# Mutating a nanobody against the ribonuclease P protein component

The target is the ribonuclease P protein component from the Terrabacteria group: MKKQYRVKKSEEIEKIIKEKNYKSNPYLTLYKRNNTETGHFRYAISVGKKIGNAVERNRIKRLITAVIDNLSIDLDSSTDVFIIARVQIKELSYDELKKQLEYLFRKQKLIKGEKNG

The starting binder is a 125-residue nanobody: QVQLQESGGGTVQPGGSLKLSCSAAPELYNSLSKTGWFRQAPGQEREFVAGIYDVLDKTYYADSVKGRFTISRDNAMNAVYLQMNSVKAEDTAVYYCAASKDYEFSRKEEDYDYWGQGTQVTVSS

Numbering runs sequentially along each chain, rather than by an antibody scheme. The target site combines a helical face (S10, I13, E14, I17, K18), a patch of strands (T29, Y31, S46, F82, I84) and a basic rim at K49 and K50, with V87 nearby. The binder's CDR1 meets target K50, CDR2 stretches from that rim to the helix, and CDR3 lies across strands and helix. All structures and effects described here come from structure prediction, and none has been confirmed experimentally.

## N30L/D57Q/Y103N

Binder N30 rests against target V87, D57 against target K49, and Y103 across target T29, Y31 and I84. The mutant is predicted to be deleterious and cannot be docked reliably. Losing the broad tyrosine ring is one plausible cause.

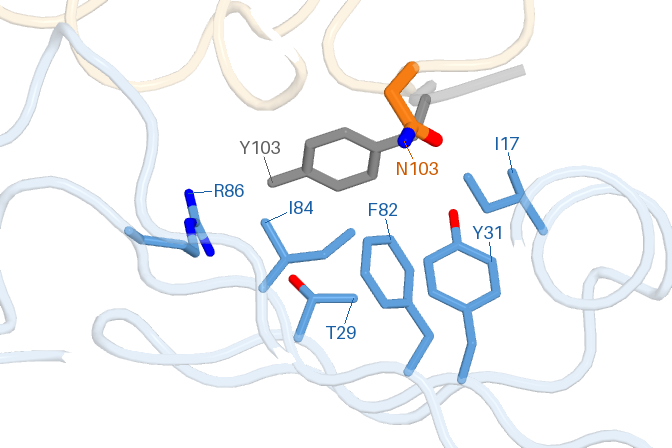
Y103N overlaid on the earlier pose near target T29, Y31 and I84, with the old side chain gray, the new one orange and target residues blue. These views use one predicted model apiece and draw its polar contacts as dashes; the text counts only contacts that most of the models share.

## Y60L/Y103L/E104Q

Binder Y60 grazes target E14, Y103 covers the strands, and E104 touches target K18 while pairing with K20. The combination is predicted to be deleterious. Its placement is uncertain, though two rings and a salt-bridging charge are removed together.

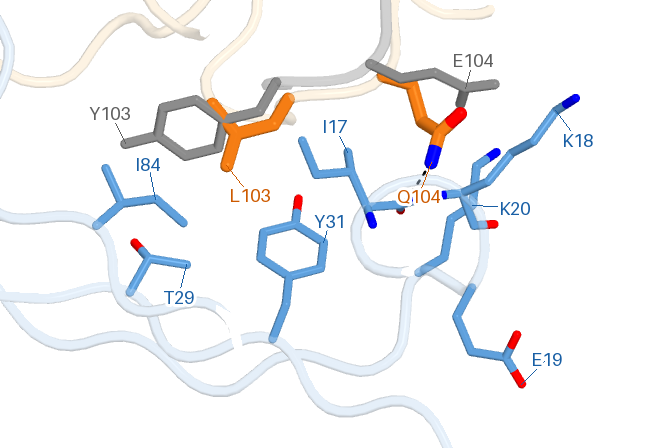
Y103L and E104Q beside target K18, K20, T29, Y31 and I84.

## L32I/S33G/K108S

Binder L32 hydrogen-bonds through its backbone to target K50; S33 and K108 have no lasting contacts. These mutations are predicted to be deleterious, leaving the orientation unresolved. A β-branched residue next to a flexible glycine might unsettle CDR1.

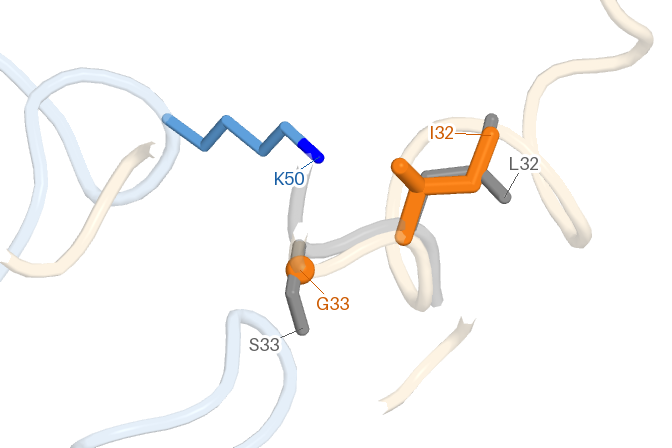
L32I and S33G near target K50.

## L56D/D57G/E104P

Binder L56 sits against target S10 and I13, D57 against K49, and E104 against K18 and K20. The predicted effect is deleterious, and no dependable complex emerges. Aspartate probably suits the greasy I13 poorly, while glycine and proline may reshape their loops.

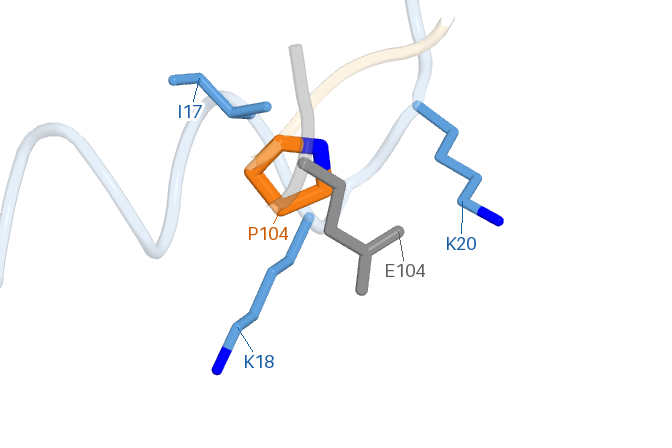
E104P overlaid on the earlier pose beside target I17, K18 and K20.

## D102G/E104Y/E109A

Of these CDR3 acids, D102 brushes target K20 and Y31, E104 pairs with K20, and E109 stays clear. Replacing them is predicted to be deleterious, with no convincing binding mode. Shedding so much negative charge beside target lysines may contribute.

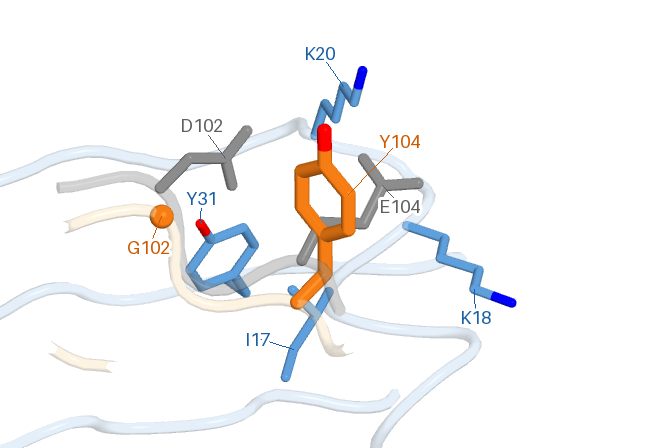
E104Y and D102G near target I17, K18, K20 and Y31.

## L32W/D57S/Y103F

Binder L32 makes the backbone bond to target K50, D57 touches K49, and Y103 lies on the strands. This mutant is predicted to be deleterious and has no trustworthy placement. The cause could be tryptophan's bulk, the lost acid or the missing hydroxyl.

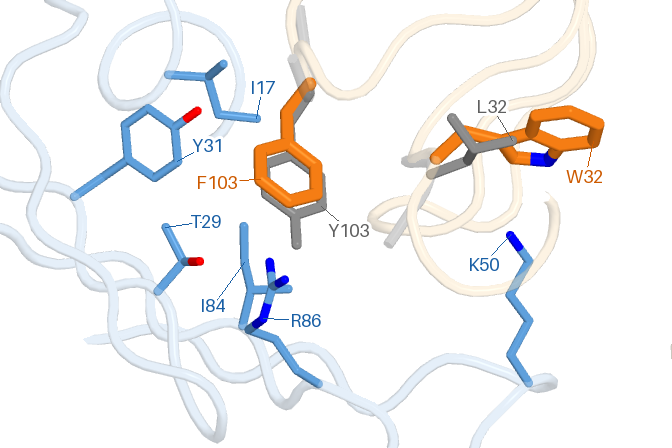
Y103F and L32W with target T29, Y31, K50 and I84.

## N30D/L32I/E104D

Binder N30 contacts target V87, L32 bonds to K50, and E104 reaches K18 and K20. The set is predicted to be deleterious, and the docking is ambiguous. Aspartate keeps the charge at 104 but may be too short, and it puts a charge at 30 beside a valine.

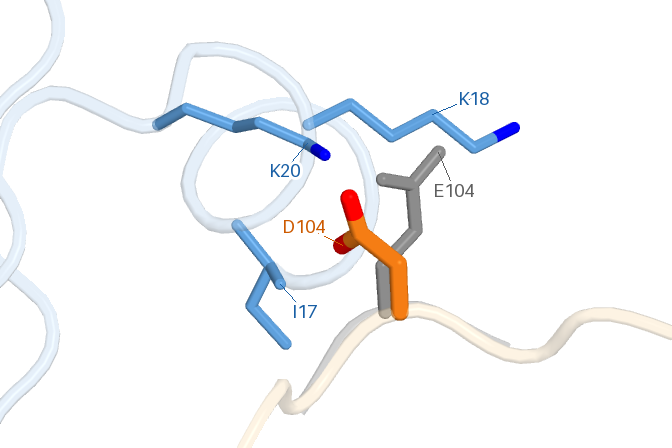
E104D beside target I17, K18 and K20.

## L32F/Y53S/E109A

Binder L32 holds target K50 through its backbone, while Y53 and E109 make no persistent contact. The mutant is predicted to be strongly beneficial and becomes the best design so far, so all three mutations carry forward.

F32 keeps the backbone bond, and S53 and A109 remain off the target. The differences appear elsewhere: binder V55 gains a backbone hydrogen bond to target S46 and L56 meets E14, while N30 leaves V87 and N75 loses its bond to the K49 backbone. The loops may be settling differently, but no single mutation can be credited.

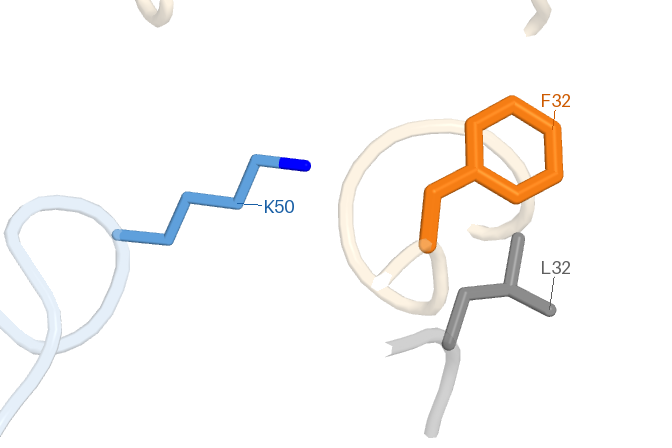
L32F near target K50.

## D54S/D57Y/Y103F

In the best design so far, binder D54 and D57 form salt bridges with target K50 and K49 respectively, and Y103 covers the strands. The change is predicted to be strongly deleterious, with no reliable docking. Removing both acids from the basic rim is a likely contributor.

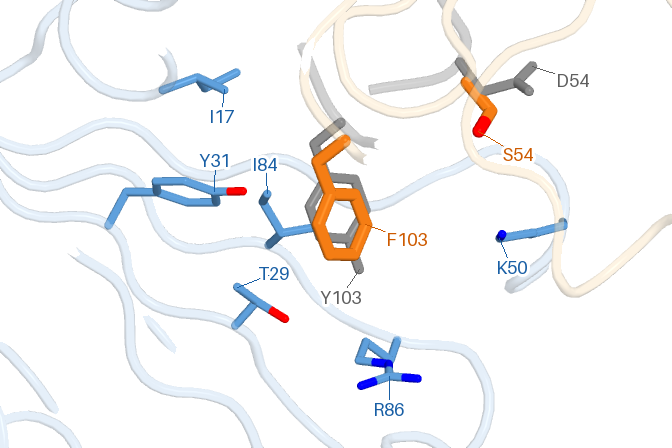
Y103F and D54S with target T29, Y31, K50 and I84.

## F32Y/Y60F/Y103R

Binder F32 bonds to target K50, Y60 now hydrogen-bonds to E14, and Y103 spans T29, Y31 and I84. These mutations are predicted to be markedly deleterious. Y32 preserves the backbone bond, but F60, lacking a hydroxyl, lets go of target E14. R103 touches target T29 and Y31 and hydrogen-bonds to T29, yet loses I84 and brings its positive charge close to R86, which probably counts against it.

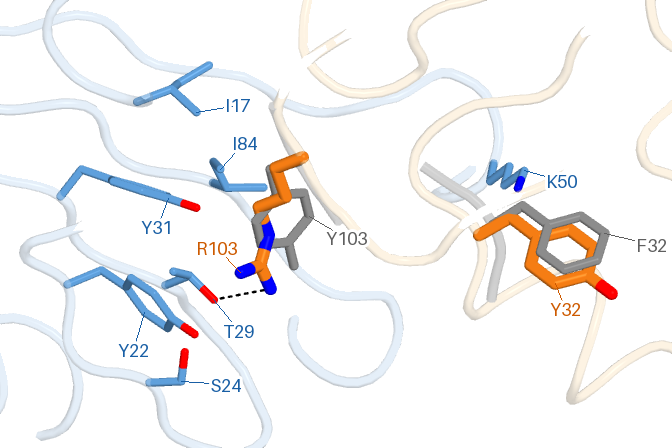
Y103R and F32Y with target I17, T29, Y31, K50 and I84.

## Y29F/F32R/E104S

Binder Y29 and F32 both make backbone bonds to target K50, Y29 also lying against it, and E104 now rests on I17 and K18. The predicted effect is strongly deleterious.

F29 only skims target K50. R32 instead lies against G48 and bonds to S46 and the A85 backbone, while S104 keeps the helix contacts. Binder N75 and N78 pick up bonds to target K50 and L56 reaches I17, but the D54 and D57 salt bridges disappear, as does a bond from K58 to target S10. The new contacts seem a poor trade for the original grip on the lysines.

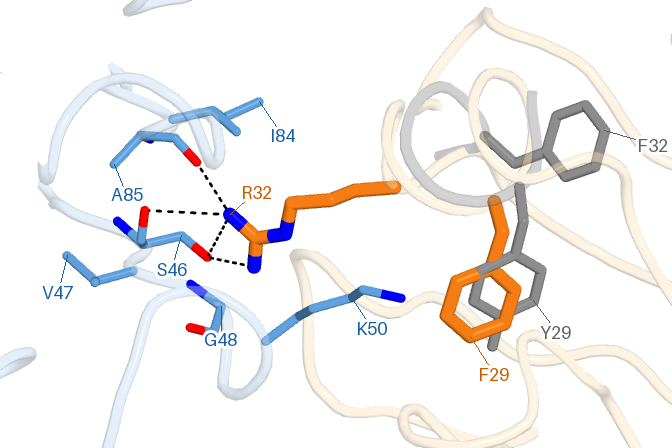
F32R and Y29F, with the old binder overlaid on the new pose, near target S46, G48, K50 and A85.

## V55L/D57L/E104D

Binder V55 nestles against target F82 and I84 and bonds to S46, D57 pairs with K49, and E104 lies on the helix. The mutant is predicted to be strongly deleterious and finds no clear orientation. Leucine may fit the valine's niche badly, and at 57 it cannot form a salt bridge.

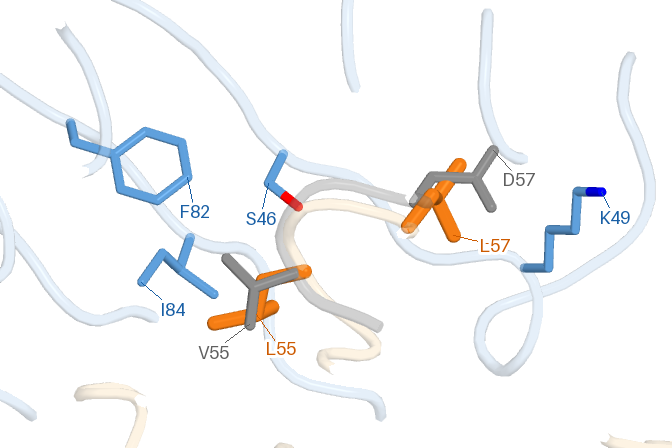
V55L and D57L beside target S46, K49, F82 and I84.

## Y29R/N30Y/V55Q

Binder Y29 holds target K50, N30 just brushes it, and V55 sits on F82 and I84. Together the mutations are predicted to be highly deleterious, leaving the complex ill-defined. Arginine beside a lysine and a polar amide on a hydrophobic patch are both plausible liabilities.

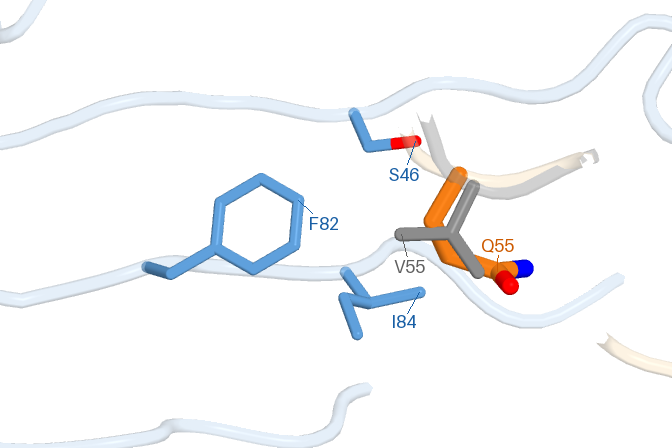
V55Q near target S46, F82 and I84.

## Y29H/N30L/Y103N

Binder Y29 and N30 lie by target K50, and Y103 by T29, Y31 and I84. This combination is predicted to be strongly deleterious, with no credible placement. Shrinking both tyrosines may loosen two separate parts of the interface.

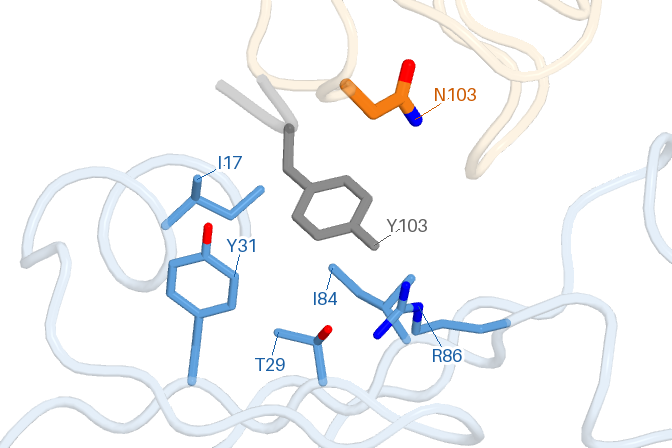
Y103N overlaid on the earlier pose near target T29, Y31 and I84.

## F32M/V55E/E104L

Binder F32 bonds to target K50, V55 contacts S46, F82 and I84, and E104 touches I17 and K18. The set is predicted to be severely deleterious, and its docking is unreliable. Burying a glutamate against target F82 and I84 would be costly, though that mutation is not tested alone.

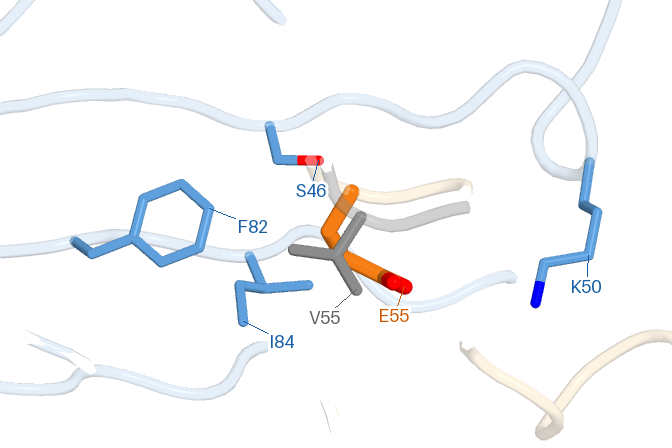
V55E near target S46, K50, F82 and I84.

## V55T/Y60W/Y103M

Binder V55 and Y103 share target I84, and Y60 hydrogen-bonds to E14. The mutant is predicted to be strongly deleterious, without a well-defined complex. Threonine keeps valine's shape but adds polarity, and methionine offers no flat ring; either could matter, as could the hydroxyl lost at 60.

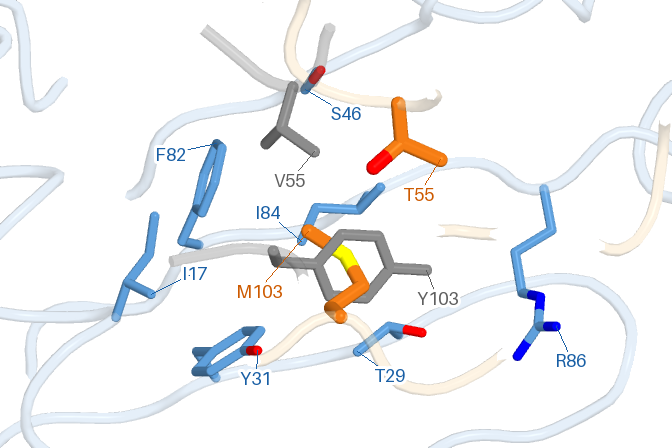
Y103M and V55T with target T29, Y31, S46, F82 and I84.

## N30F/L56F/E104L

Binder N30 grazes target K50, L56 touches I13 and E14, and E104 rests on I17 and K18. These mutations are predicted to be beneficial, and the mutant becomes the best design so far.

F30 bridges target K50 and V87, F56 covers I13 and I17, and L104 extends across E14, I17 and K18. Binder D57 trades its salt bridge for a bond to the target K49 backbone and contact with G48, and N75 bonds to the K50 backbone. V55 loses target I84, and K58 its bond to S10. Greater nonpolar coverage probably explains the gain. E104L also appears in F32M/V55E/E104L, so its value may depend on its companions.

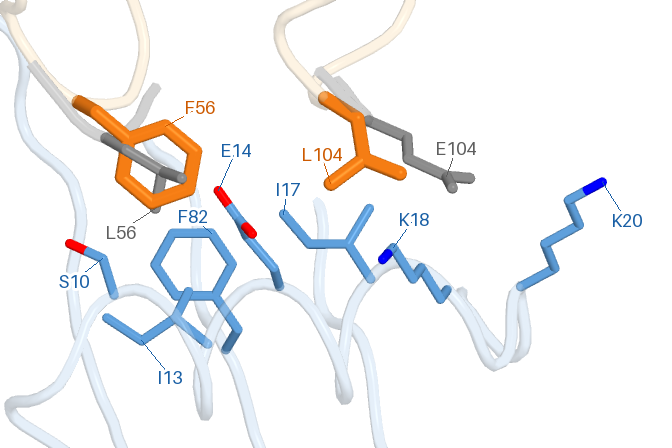
L56F and E104L beside target I13, E14, I17 and K18.

## The resulting design

The overall best carries N30F/L32F/Y53S/L56F/E104L/E109A: QVQLQESGGGTVQPGGSLKLSCSAAPELYFSFSKTGWFRQAPGQEREFVAGISDVFDKTYYADSVKGRFTISRDNAMNAVYLQMNSVKAEDTAVYYCAASKDYLFSRKAEDYDYWGQGTQVTVSS

It is predicted to be a large improvement on the start, although the modelled interface is only moderately confident.

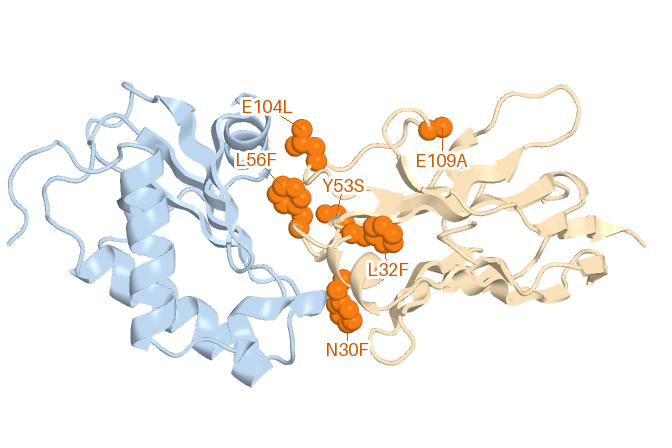
The final complex, with the target pale blue, the binder pale orange and side chains differing from the start as orange spheres.

## What this target wants

The predictions favor nonpolar cover for the target helix, with binder F56 on I13 and I17 and L104 alongside. Over the strands they favor a small hydrophobic V55, against target F82 and backbone-bonded to S46, and the ring of Y103, which in the final model spans target I17, T29, Y31 and I84 and hydrogen-bonds to T29.

Target K50 is the other focus. The favored arrangement surrounds it with backbone bonds from binder Y29 and F32, the F30 ring, a salt bridge from D54, and framework R73 and N75, while D57 holds neighboring K49.

The predictions argue against removing those two aspartates, adding arginine near target K50 or R86, and putting polar side chains on the hydrophobic patches. Every mutant that replaces binder Y29, V55, D57 or Y103 fares worse, even with conservative swaps. Because mutations always come in threes, these preferences remain inferences about combinations.